# Reshaping a minibinder against a Rho guanine nucleotide exchange factor

The target sequence, from a Eubacteriales Rho guanine nucleotide exchange factor: MTKDVLVSISGAHMVDGDSDDVSVITAGSYFCKNGKHYVIYDELIDGVEGAIRNTIKIREDIVEIIKSGSARSHMIFEKEKTNVCCYAMPFGQIMVGVNTDNIILEEKPDQLRVEIDYSLDVNYEMVSQCHIVIDVRSKALADFRLGE

The starting 63-residue minibinder: SEKERRERRKNLIRLFVLSIMYPLAGMPGIKGAAESGVEVPGIDLNKIEDQKKFHEMLMEIFS

The site is built mostly from strands. Binder helix 1 runs from an acidic patch at target D16, D18 and D20 to a hydrophobic surface around target I65, M75 and I132. Binder helix 3 lies against target M89, F91, I94 and V122.

Every structure and binding outcome here comes from prediction, and none from measurement. Each variant is made from the best design so far, called the reference, and compared with it. Swaps always refer to the binder.

## The two contact helices

With L58F, the binder likely ranks alongside the reference, so the starting design stays. In helix 3, leucine rests on target M89 and I94, whereas phenylalanine meets target I94 and V122. Exchanging one hydrophobic neighbour for another appears to be an even trade.

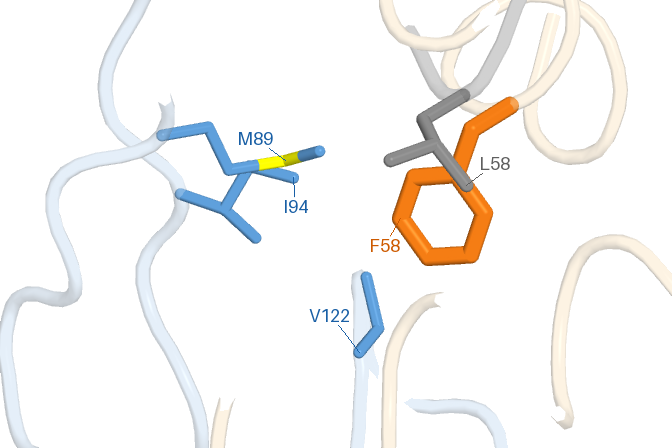
L58F, with the old side chain in gray, the new one in orange, and target M89, I94 and V122 in blue. Only one of the repeated predictions is pictured each time, with dashes for its possible hydrogen bonds; the description keeps to bonds found in a majority of the models.

The binder is changed by R9E and M21L, and predicted binding suffers. In the reference, binder R9 forms a salt bridge with target E125, and M21 lies against target G11 and H13. The variant has no reliable placement. Charge repulsion is a plausible cause, but its effect cannot be separated from that of the branched leucine.

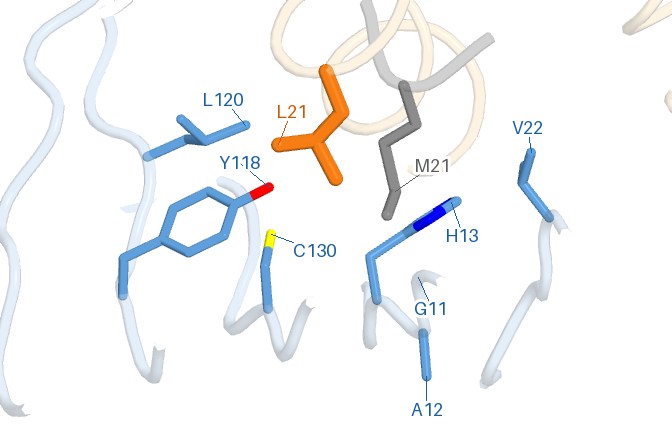
M21L laid onto the reference pose, near target G11, H13 and Y118.

The variant with R14P and Y22F is predicted to reduce affinity. Binder R14 pairs with target D18 and D20, while binder Y22 touches target V22. Proline removes the charge and tends to disrupt helices, and phenylalanine removes a hydroxyl. Either might matter, and the new contacts are too uncertain to tell.

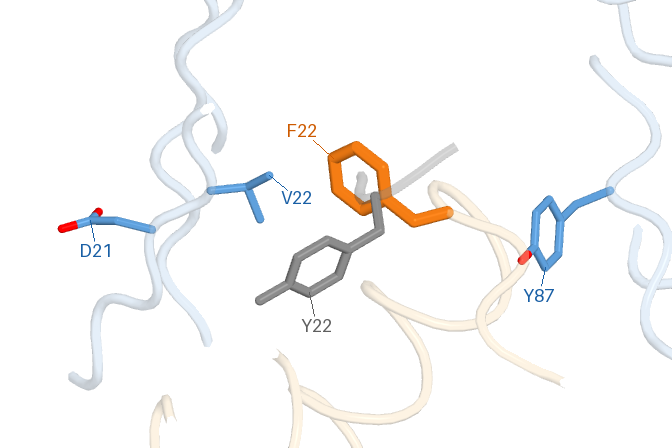
Y22F laid onto the reference pose, beside target D21, V22 and Y87.

Against the reference, the variant with L24K and F62L ties on predicted affinity and is not kept. Lysine leaves target I65, M75 and I132, loses the backbone hydrogen bond to target Y41, and only grazes target E43 and L44. Leucine at 62 keeps target V122 and the backbone bond to target N123. The binder shifts, and new hydrogen bonds from its Y22 to target G11 and H13 may compensate.

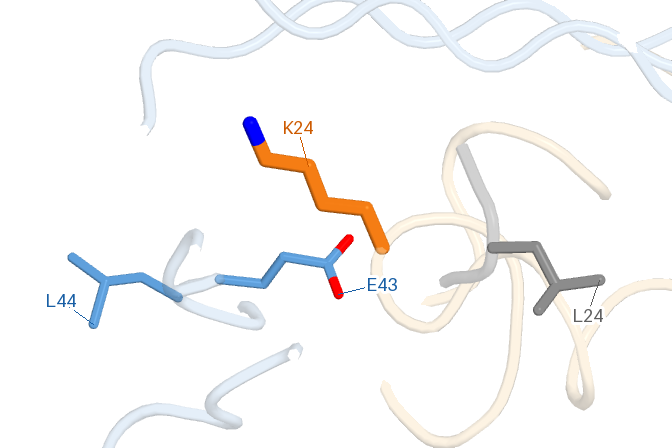
L24K near target E43 and L44, with the old binder laid onto the new pose.

Computed affinity following M21I and F62Q turns out lower. Isoleucine puts a branched side chain where methionine meets target G11 and H13, and polar glutamine replaces a ring lying on target V122 and V127. Either could spoil the packing, but no dependable model of this complex emerges.

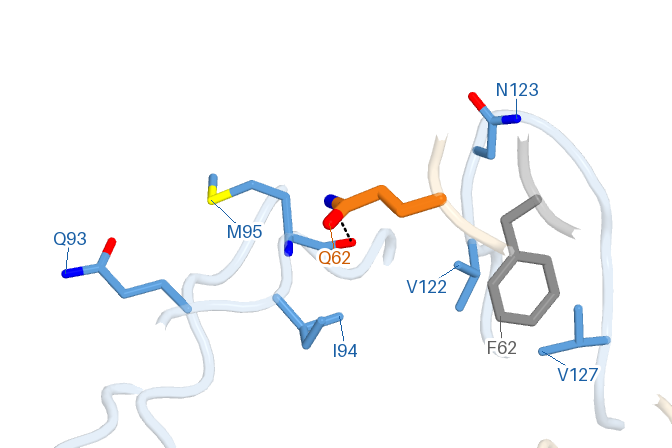
F62Q near target I94, V122, N123 and V127.

With F16N, the binder likely ranks below the reference. Binder F16 sits among target Y87, I94 and V96. The variant cannot be placed with confidence, but this lone swap suggests that a small polar amide is a poor substitute for a ring on this hydrophobic patch.

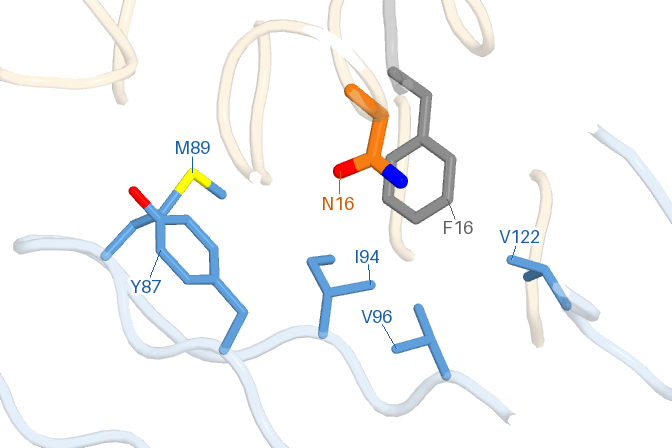
F16N among target Y87, M89, I94, V96 and V122.

## Around target F91 and across the strands

The swaps P28N and H55F enhance predicted binding, and both enter the reference. Binder loop position 28 only brushes target E43, before and after. Phenylalanine at 55 keeps histidine's contacts with target M89, F91 and G92 and adds target I94, while binder F16 trades target V96 for V122. Fuller hydrophobic packing may explain the gain, although neither swap is tested alone.

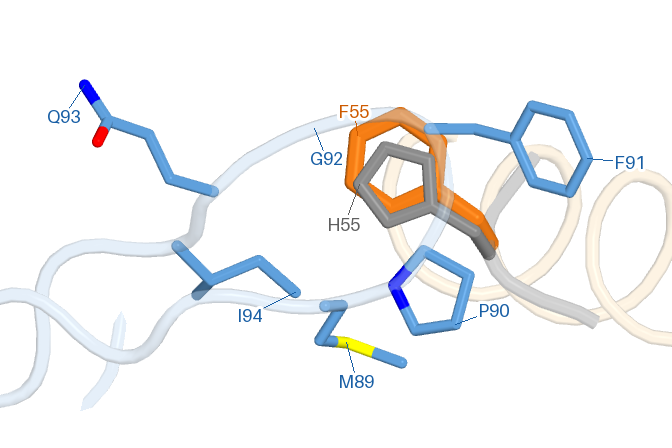
H55F beside target M89, F91, G92 and I94.

Combining L18M with F62M is expected to reduce affinity. Methionine at 18 retains target H13 and D20 and adds target V22. At 62, it loses target V127 and the backbone bond to target N123. Hydrogen bonds from binder S19 to target Y87 and binder L24 to target Y41 also disappear, so the cost may be spread across the interface.

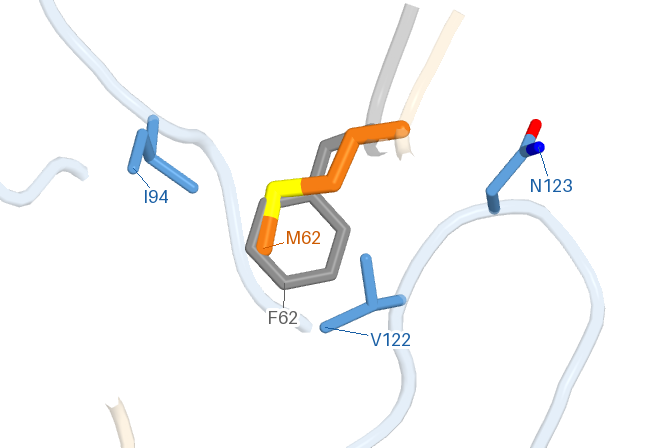
F62M near target I94, V122 and N123, with the old binder laid onto the new pose.

Against the reference, the variant with M21Q and A25M loses on modelled affinity. Glutamine gives up target G11 but hydrogen-bonds to target Y118. Alanine at 25 touches target I9 and V24, and methionine extends this to target S10, V22 and I132. Binder L24 loses target I132 and binder L18 loses target H13, suggesting that the added bulk displaces neighbours.

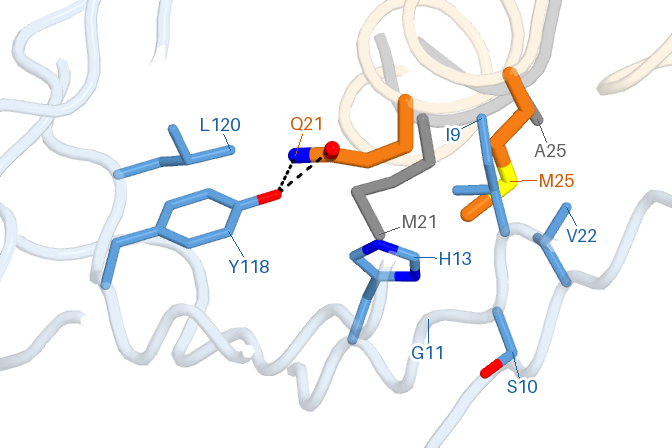
A25M and M21Q among target I9, S10, H13, V22 and Y118.

Predicted affinity following R14K and F62V turns out lower. Lysine keeps the salt bridge to target D18 but not to D20, and the small valine no longer reaches target V127. The binder shifts, and its R9 separates from target E125. Arginine's broad charged group and phenylalanine's reach may both be missed.

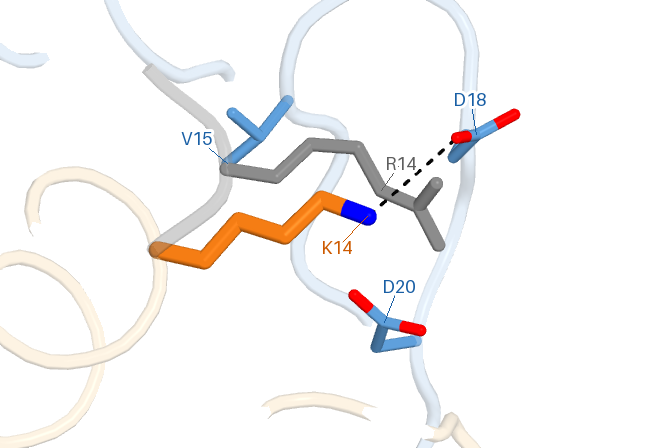
R14K beside target V15, D18 and D20.

## The end of helix 1 and its adjoining loop

With P23N, the binder likely ranks far above the reference, and this variant replaces it. Proline offers a backbone hydrogen bond to target K67. Asparagine keeps that bond, nestles against target K67 and Y87, and hydrogen-bonds to target S73. Nearby, binder M21 gains target V22 and binder L24 gains target F77. The swap stands alone, so the credit is clear: the amide probably suits these polar neighbours, and removing proline may let the helix settle better.

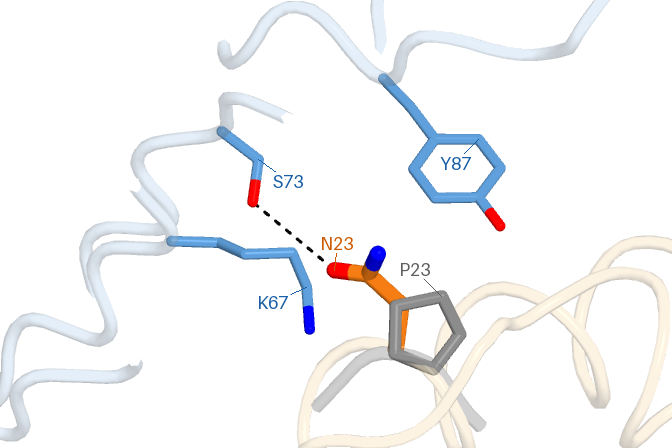
P23N with target K67, S73 and Y87.

The binder is changed by M27I and I48K, with no net effect on predicted binding, so neither is kept. Position 27 still touches target V24, and position 48 still touches target F91, perhaps through lysine's hydrocarbon stem. Binder N23 loses its bond to target S73, suggesting that this bond alone does not explain asparagine's advantage.

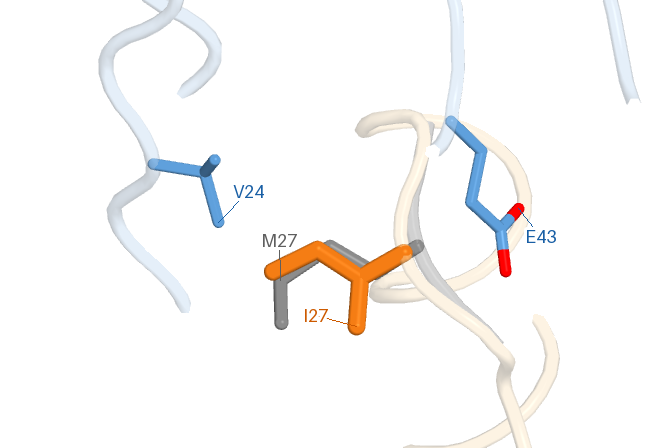
M27I near target V24 and E43.

The variant with A25L and L58M is computed to reduce affinity. Leucine at 25 adds target V22 and S23, while methionine at 58 leaves target M89 and scarcely reaches target I94. Binder N23 stops packing against target K67, and binder L24 loses its backbone bond to target Y41. Crowding at 25 is again plausible, as is looser packing in helix 3.

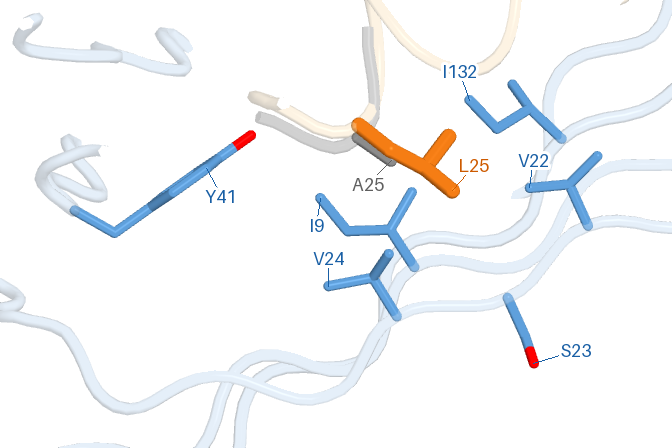
A25L among target I9, V22, S23, V24 and Y41.

## The centre of the interface and its edges

Against the reference, the variant with M21Q and F55Q ties on predicted affinity and is set aside. Glutamine at 21 leaves target G11 and hydrogen-bonds to target H13 and Y118. Glutamine at 55 leaves target Q93 and I94 but bonds to the backbone of target F91 and G92. Hydrogen bonds seem to offset lost packing. The tie also points toward A25M as the liability in its earlier pairing with M21Q, although the reference has since changed.

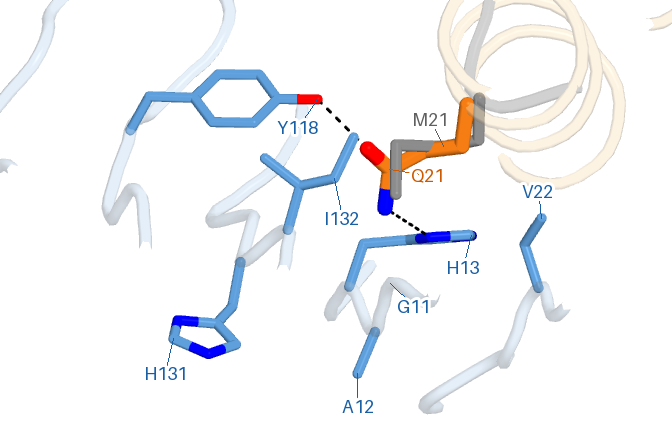
M21Q near target G11, H13, V22 and Y118.

Modelled affinity following S63T is essentially unchanged, and serine stays. Both side chains only skim target N123 from the binder's terminus, so the extra methyl group probably has little to engage.

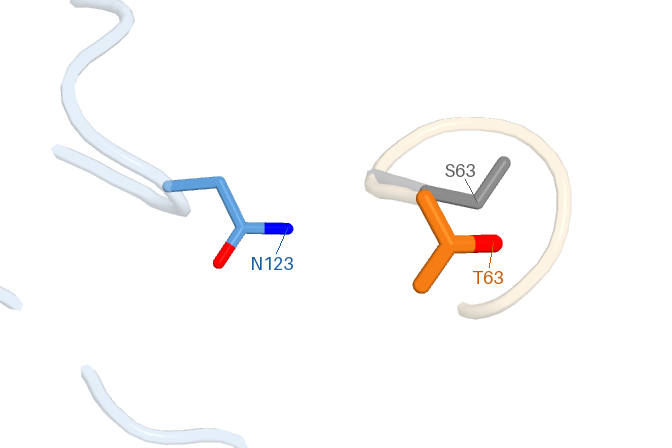
S63T beside target N123.

With M27I and K53R, the binder likely ranks alongside the reference, which is retained. Isoleucine preserves the contact with target V24, and neither residue at 53 makes lasting contact with the target. Binder Y22 gains target V24, while binder L24 loses target F77 and I132 and binder N23 loses its bond to target S73. These shifts do not clearly explain the tie.

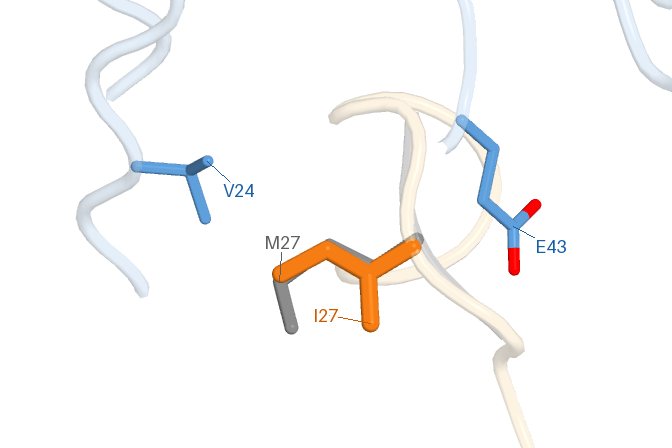
M27I with target V24 and E43.

## What the target wants from a binder

The best design carries P23N, P28N and H55F. It is predicted to bind far better than the starting design, with a confidently modelled interface.

Its sequence: SEKERRERRKNLIRLFVLSIMYNLAGMNGIKGAAESGVEVPGIDLNKIEDQKKFFEMLMEIFS

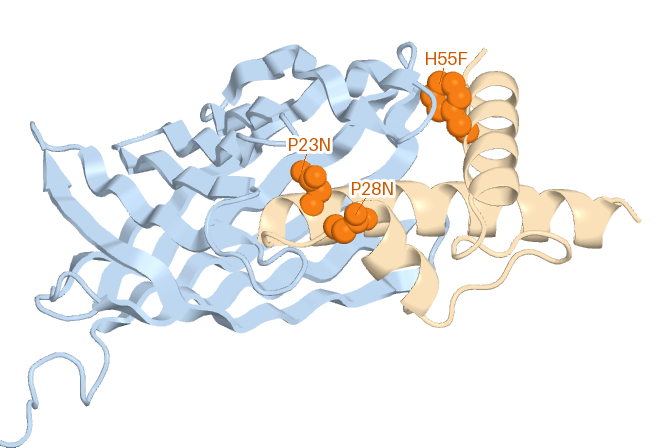
The final complex, with the target in pale blue, the binder in pale orange, and side chains that differ from the start as orange spheres.

Along binder helix 1, the predictions favor arginine at 14 facing the acidic patch, phenylalanine at 16 against target Y87 and I94, asparagine at 23 beside target K67 and S73, and a small residue at 25. The evidence is clearest for 16 and 23, where swaps stand alone. Methionine suits 21, although a hydrogen-bonding glutamine can be tolerated. Leucine at 24 covers a hydrophobic patch, yet a shifted pose can do without it.

On binder helix 3, they favor hydrophobic cover for target M89, F91, I94 and V122: phenylalanine at 55 and 62, with leucine or phenylalanine at 58. Glutamine at 55 and leucine at 62 are each tolerated in a paired variant, and the swaps tried at 27, 48, 53 and 63 make little difference.

The predictions argue against a small polar residue at 16 and proline at 23. More tentatively, because these swaps come in pairs, they disfavor charge reversal at 9, proline or lysine at 14, leucine or isoleucine at 21, bulk at 25, and glutamine, methionine or valine at 62.